# Mutating a minibinder against a Brevundimonas SGNH/GDSL hydrolase

The target is an SGNH/GDSL hydrolase family protein from Brevundimonas.

Target sequence: MGGARIADWITTDQPYRAYGSIPAAAPDLSVVCLTINDWNAGTAVATYKAGLGTLVDRCLTTGDVLLMTGCPSDPSQGKASYAAQAALRDAVFEVAATRGLAAPIDGTALFGGSFAGGLMFDSVHPNAAGQARIAEAVRARVMI

Starting binder: SNFSPVGGIAAALFKNGVDSFHIPKVVDGIIFLKPKDPDVTKKDVIKEIKKFIEDELKNNPDLSESDKKYLKEILKRLD

Here is the predicted structure of the unmutated complex.
């Protein structure tokens, strides 16, 4: 399902949501990056943090969790301000810290601190170069 | 609504030598990783990722034109 926000993952009891998908997959590690659609929708920080915590707790029933924040969206194209993006990024780091998880992958830092058009397909999606950069960061965390 | 980059990230992880993952549902924002299965080839995993993206393009009414363009670009790179 495209365009999912954190609420979409936790508010239904469907096979393709957290309560169905995670038991069915039974993963050793869930890599979670659910920030972009929420900061661009203006999801309240407290609502987002609570929902992310619920999702993470569900993922932890089968294995470990690695959190990450999305690459920067472009405010000049009508996307969330950098302050709004930073607020949800902070919430992700707080959820990780309160649960004793590894530090999240910071997608903003990975892209140089702001929207990086050379790494982007459009205002929110990374291009092949951006995807490779993100993939390498994930690979470095999951390879022993 | 915007499509999550997770499908593209999964494809790039696979192309960069991470083949210890399971994609029963590469949906917005979550990649499920499992231990490497020696009976599953790189070709098998690529085929599964392509099928997932093709099914999304065919059956997901919520995809924007931008989302569709992005998913088609990922399919092209998996060839």

All structures and binding outcomes here come from computed predictions, not measurements.

## 1. Position 70

With valine in place of the binder's Tyr70, the design underperforms in silico, so the starting sequence remains the parent. In helix 3, the tyrosine rests against target Phe121 and His125 and hydrogen-bonds to Gln131. The mutant cannot be placed reliably, but valine presumably lacks the reach and hydroxyl for this job.

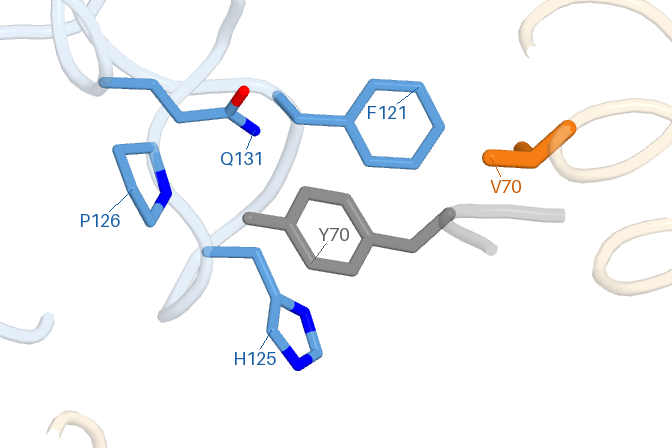
Valine (orange) in place of Tyr70 (gray), overlaid on the parent's pose, with target Phe121, His125 and Gln131 in blue. Here and below, any dashes link polar atoms that lie close in one sampled model; the text follows the consensus of the predictions, so the two can differ.

## 2. Position 30

Glutamate in place of Ile30 is predicted to bind more weakly and is dropped. The isoleucine, in strand 2, nestles against target Trp9, Val32 and Leu55. No dependable binding mode emerges for the mutant, plausibly because burying a charge among these nonpolar groups is costly.

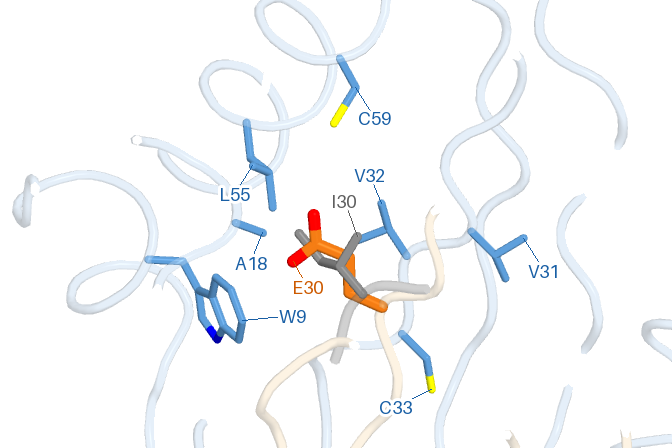
Glutamate in place of Ile30, with target Trp9, Val32 and Leu55.

## 3. Position 31

Threonine in place of Ile31 is inferior by the score, and the parent stays. This strand 2 residue pairs with target Val31 through backbone hydrogen bonding. Threonine could do the same, so that contact does not explain the result, and the mutant's placement is uncertain.

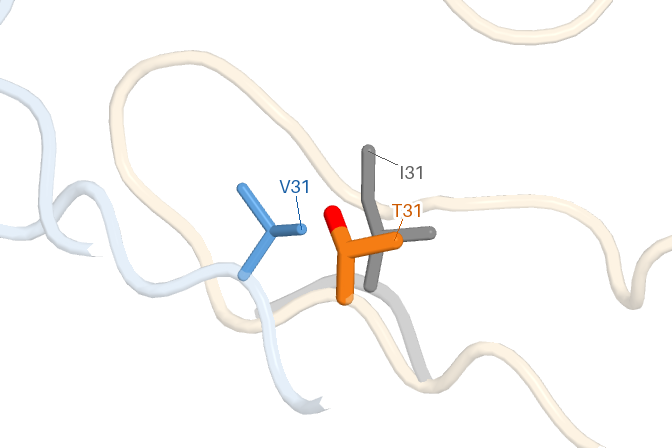
Threonine in place of Ile31, with target Val31.

## 4. Positions 5 and 16

With isoleucine in place of Pro5 and glutamine in place of Asn16, computed binding goes up, and this design becomes the parent. Both mutations lie in helix 1. Ile5 keeps proline's contacts with target Ile36 and Pro126. Asn16 only grazes the target, whereas glutamine, a methylene longer, reaches target Ala135 and hydrogen-bonds to the Glu136 backbone. That reach may help, but the mutations are not tested separately.

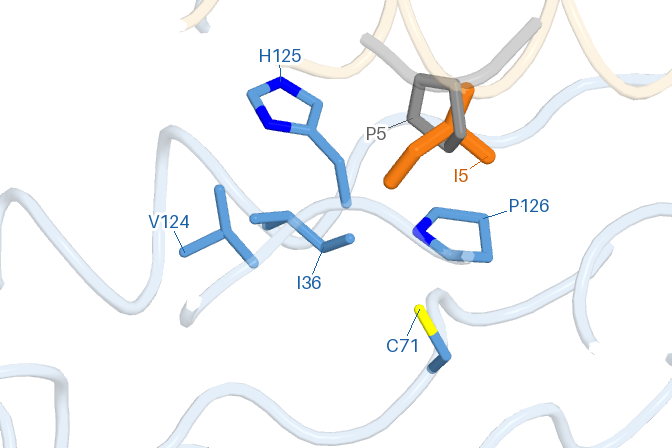
Isoleucine in place of Pro5, with target Ile36, His125 and Pro126.

## 5. Positions 11 and 30

The design with valine in place of Ala11 and valine in place of Ile30 far outperforms the parent in silico, and both mutations carry forward. Position 11, in helix 1, has no lasting target contact either way. Val30 keeps target Val32, leaves Trp9, Ser30 and Leu55, and gains Ala18. Nearby, binder Val27 trades target Trp9 for Arg17 and Ala18. The smaller residue at 30 may let this segment settle differently, though Val11 could contribute through the binder's fold.

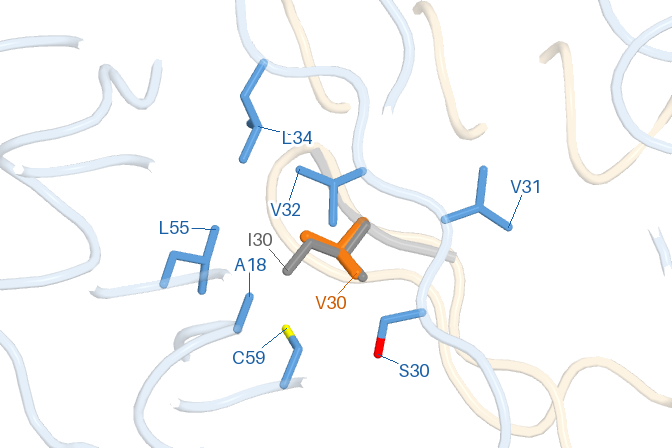
Valine in place of Ile30, with target Ala18, Val32 and Leu55.

## 6. Position 35

Leucine in place of Pro35 is expected to give a much weaker binder and is discarded. The proline, in strand 2, lies against target Asp28. Its rigid ring may set the local backbone shape, but there is no trustworthy model of the mutant complex to check.

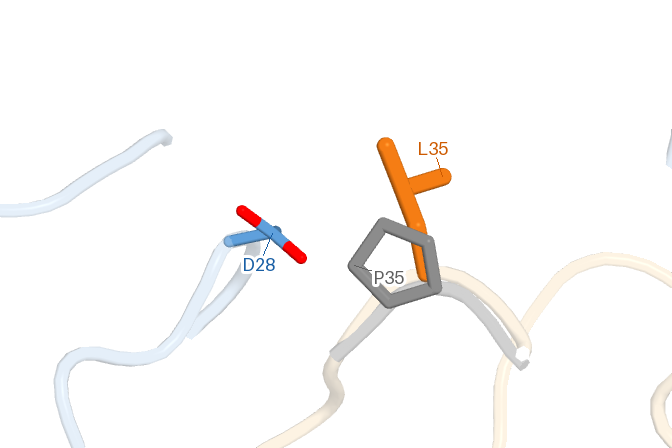
Leucine in place of Pro35, with target Asp28.

## 7. Positions 2 and 29

With methionine in place of both Asn2 and Gly29, computed binding goes down sharply, and neither is kept. Asn2, in helix 1, touches target Leu34 and Asn37 and hydrogen-bonds to the Ala4 backbone. The binder's loop residue Gly29 pairs backbones with target Cys33. The mutant has no well-defined placement. Crowding at 29 is a reasonable guess, but either mutation could be responsible.

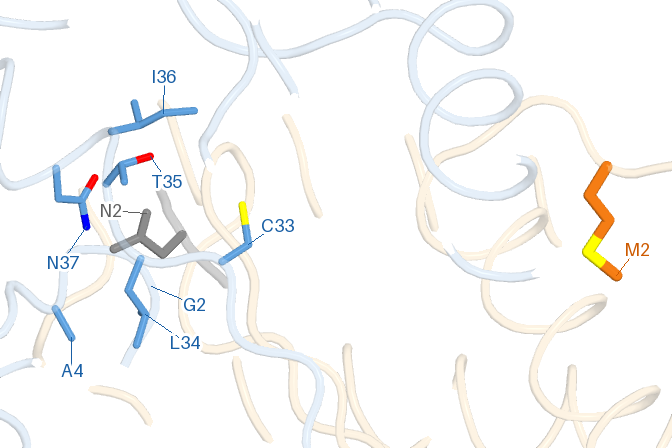
Methionine in place of Asn2, overlaid on the parent's pose, with target Ala4, Leu34 and Asn37.

## 8. Positions 5 and 16

Asparagine in place of both Ile5 and Gln16 is far inferior by the score, so the parent stands. Ile5 fits against target Ile36, His125 and Pro126, a patch that Asn5 merely skims. Asn16 loses glutamine's hydrogen bonds to the backbone of target Ala132 and Glu136. Asparagine is probably too polar for one site and too short for the other, although their shares of the loss are unknown.

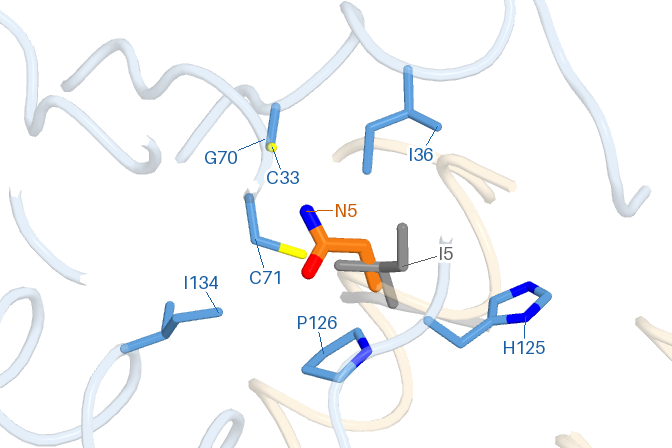
Asparagine in place of Ile5, with target Ile36, His125 and Pro126.

## 9. Position 22

With tyrosine in place of His22, the design is predicted to bind more tightly and becomes the parent. The histidine, in strand 1, makes no consistent target contact. Tyrosine leans on target Val142 and hydrogen-bonds to its backbone, suggesting that the longer side chain spans a gap histidine cannot. Binder Val18 also picks up target Met143.

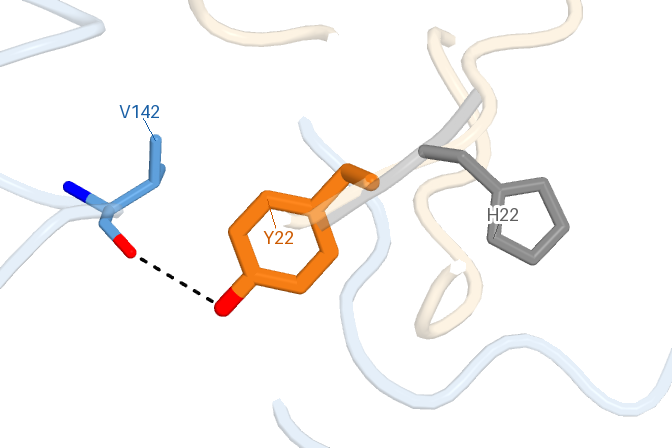
Tyrosine in place of His22, with target Val142.

## 10. Position 4

Alanine in place of Ser4 underperforms badly in silico and is dropped. The serine, in helix 1, hydrogen-bonds to target His125, which alanine only brushes. Since the mutation removes just a hydroxyl, that bond looks important, although binder Tyr22 also loses its bond to target Val142.

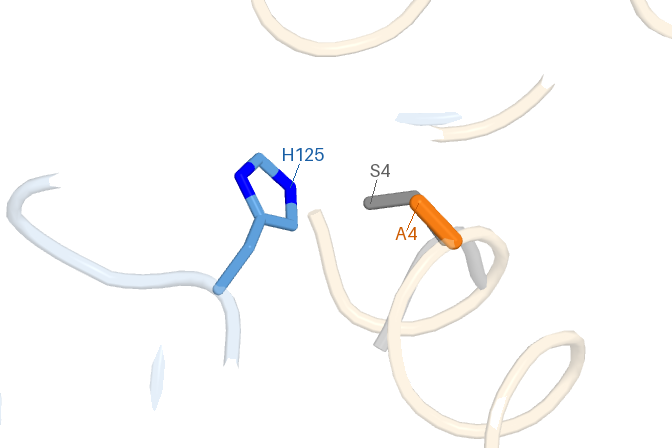
Alanine in place of Ser4, with target His125.

## 11. Position 29

Aspartate in place of Gly29 is predicted to bind much more weakly, so glycine stays. Backbone pairing with target Cys33 survives, and the new side chain adds contact with Cys33 and Leu34. However, binder Val27 loses target Arg17, and binder Asn2 loses target Leu34. The loop may need glycine's small size or backbone freedom, which would also fit the methionine in design 7.

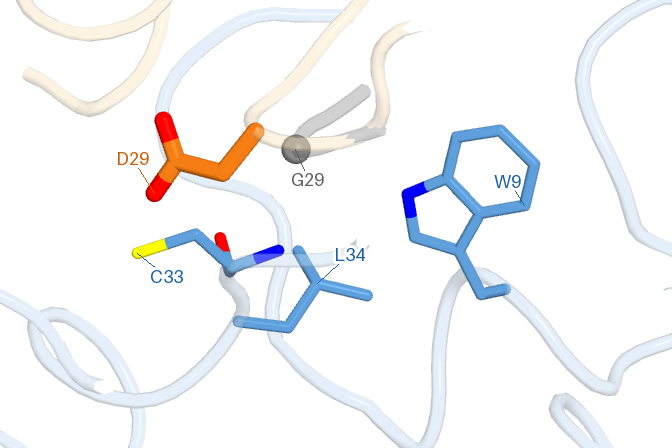
Aspartate in place of Gly29, with target Trp9, Cys33 and Leu34.

## 12. Positions 2 and 21

Lysine in place of Asn2, together with leucine in place of Phe21, is expected to give a far weaker binder, and both are discarded. In the parent, Asn2 hydrogen-bonds to the backbone of target Ile36 and Asn37, while the binder's loop residue Phe21 touches target Met143. Lysine may be too long, or leucine a poor substitute for the ring. The modelled complex is too uncertain to say.

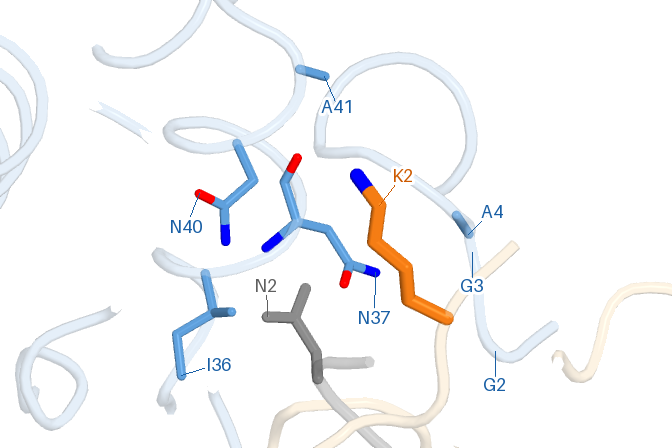
Lysine in place of Asn2, overlaid on the parent's pose, with target Ile36 and Asn37.

## 13. Position 77

Glutamine in place of Arg77 is superior by the score and carries forward. This helix 3 position gives up contact with target Ala128 but keeps its hydrogen bond to Gln131, which now also bonds to the backbone of binder Gly8. A neutral amide apparently serves here without arginine's length or charge.

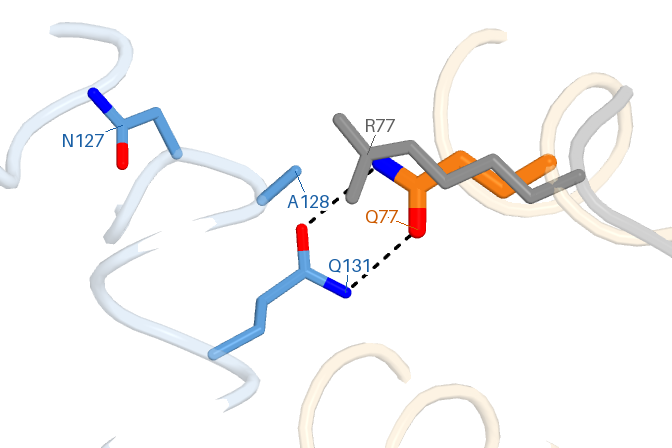
Glutamine in place of Arg77, with target Asn127, Ala128 and Gln131.

## 14. Positions 16 and 21

With methionine in place of Gln16 and aspartate in place of Phe21, computed binding falls steeply, and the parent is retained. Methionine lies along target Ala132, Ala135 and Glu136 but cannot reproduce the amide's hydrogen bonds. Asp21 loses phenylalanine's contact with target Met143. Either loss could matter.

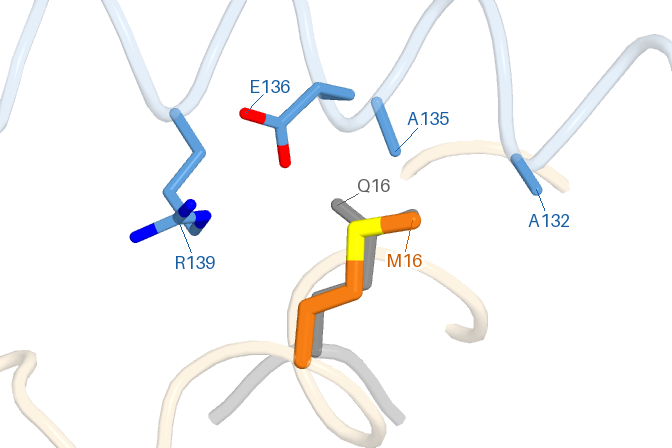
Methionine in place of Gln16, with target Ala132, Ala135 and Glu136.

## 15. Position 74

Valine in place of Ile74 leaves computed binding about the same and is not adopted. Either residue, in helix 3, scarcely reaches target Gln131. Binder Gly8 loses its bond to Gln131 at no evident cost, which argues against that bond alone explaining design 13.

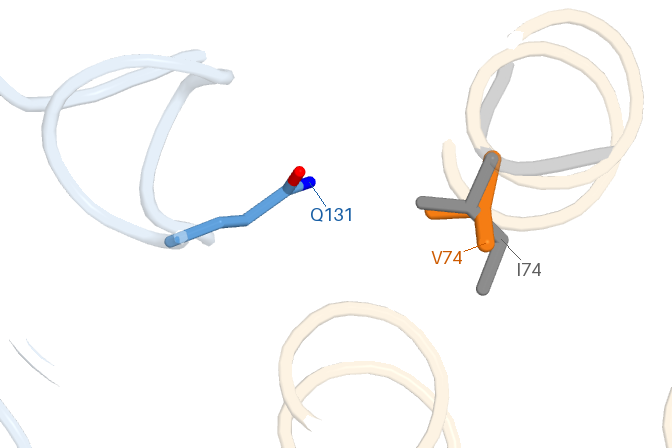
Valine in place of Ile74, with target Gln131.

## 16. Position 16

Leucine in place of Gln16 greatly underperforms in silico, so glutamine stays. Leucine contacts target Ala135, Glu136 and Arg139 and keeps the main-chain bond to Arg139, but the side-chain bonds to the Ala132 and Glu136 backbone disappear. Binder Asn2 also loses hydrogen bonds. This single mutation suggests that nonpolar contact cannot replace a long polar side chain here, consistent with the methionine and asparagine designs.

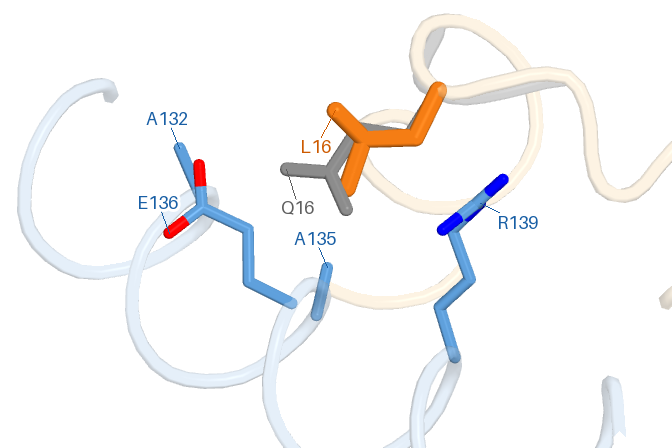
Leucine in place of Gln16, with target Ala132, Ala135, Glu136 and Arg139.

## 17. Positions 20 and 74

The design with asparagine in place of Ser20 and valine in place of Ile74 is roughly level with the parent by the score, and neither mutation is kept. Loop position 20 has no persistent target contact before or after, and position 74 again only grazes target Gln131. Both seem peripheral.

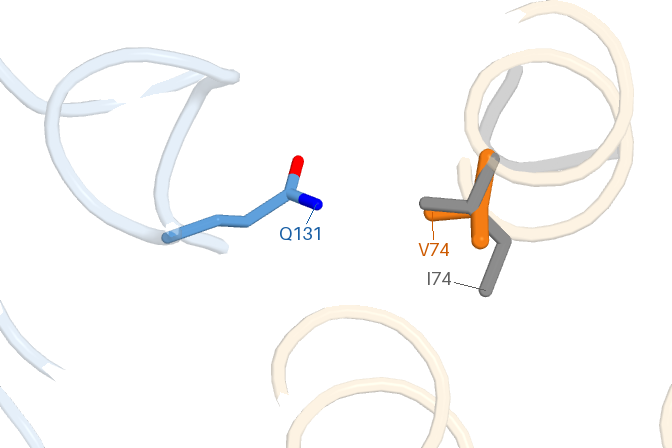
Valine in place of Ile74, shown with target Gln131.

## 18. Position 52

Glutamine in place of Phe52 is predicted to bind about as well as the parent, which is retained. Neither residue, in helix 2, steadily engages the target. Binder Asn2 loses its hydrogen bonds to target Ile36 and Asn37, so these appear dispensable and are unlikely to explain design 16.

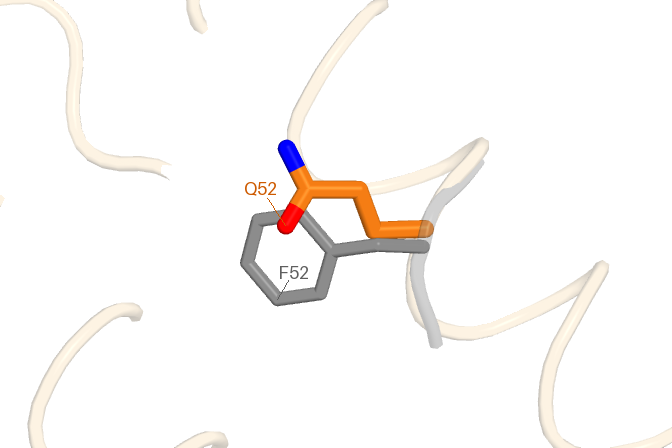
Glutamine in place of Phe52, with no target residue near enough to draw.

## What the predictions favor

Design 13 is the best overall and is predicted to bind far more tightly than the start, with a confidently modelled interface. Its accumulated mutations give it Ile5, Val11, Gln16, Tyr22, Val30 and Gln77.

Final binder: SNFSIVGGIAVALFKQGVDSFYIPKVVDGVIFLKPKDPDVTKKDVIKEIKKFIEDELKNNPDLSESDKKYLKEILKQLD

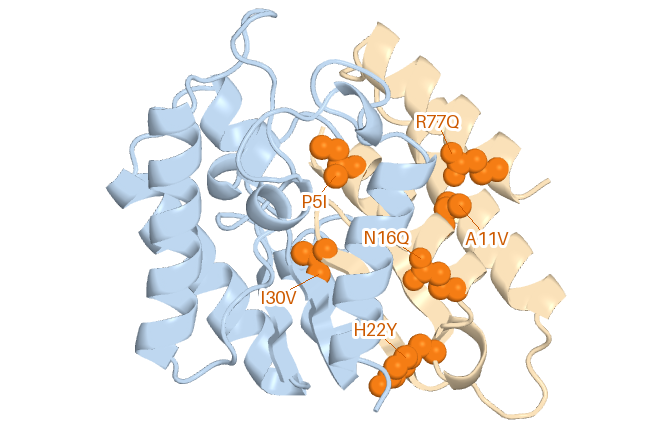
The whole final complex, with the target pale blue, the binder pale orange and side chains that differ from the start as orange spheres.

The predictions favor a binder whose strand 2 and preceding loop pair with the target backbone between Asp28 and Cys33. On the binder, that means glycine at 29, a nonpolar residue at 30, isoleucine at 31 and proline at 35. Valine does best at 30, though it is introduced only alongside Val11.

In helix 1, they favor a hydroxyl at 4 for target His125, a nonpolar side chain at 5 for target Ile36 and Pro126, and glutamine at 16 to reach the target helix backbone. Position 5 is only ever changed together with 16, so its preference is less certain. Elsewhere they favor tyrosine at 22 for target Val142, tyrosine at 70 for target Phe121 and His125, and glutamine at 77 for target Gln131.

The predictions argue against a charge at binder position 30, a larger residue at 29, a nonpolar replacement at 16, and trimming Ser4 or Tyr70. Binder Asn2 and Phe21 are safest left alone, although that evidence comes from paired mutations. The substitutions tried at 20, 52 and 74 make little computed difference.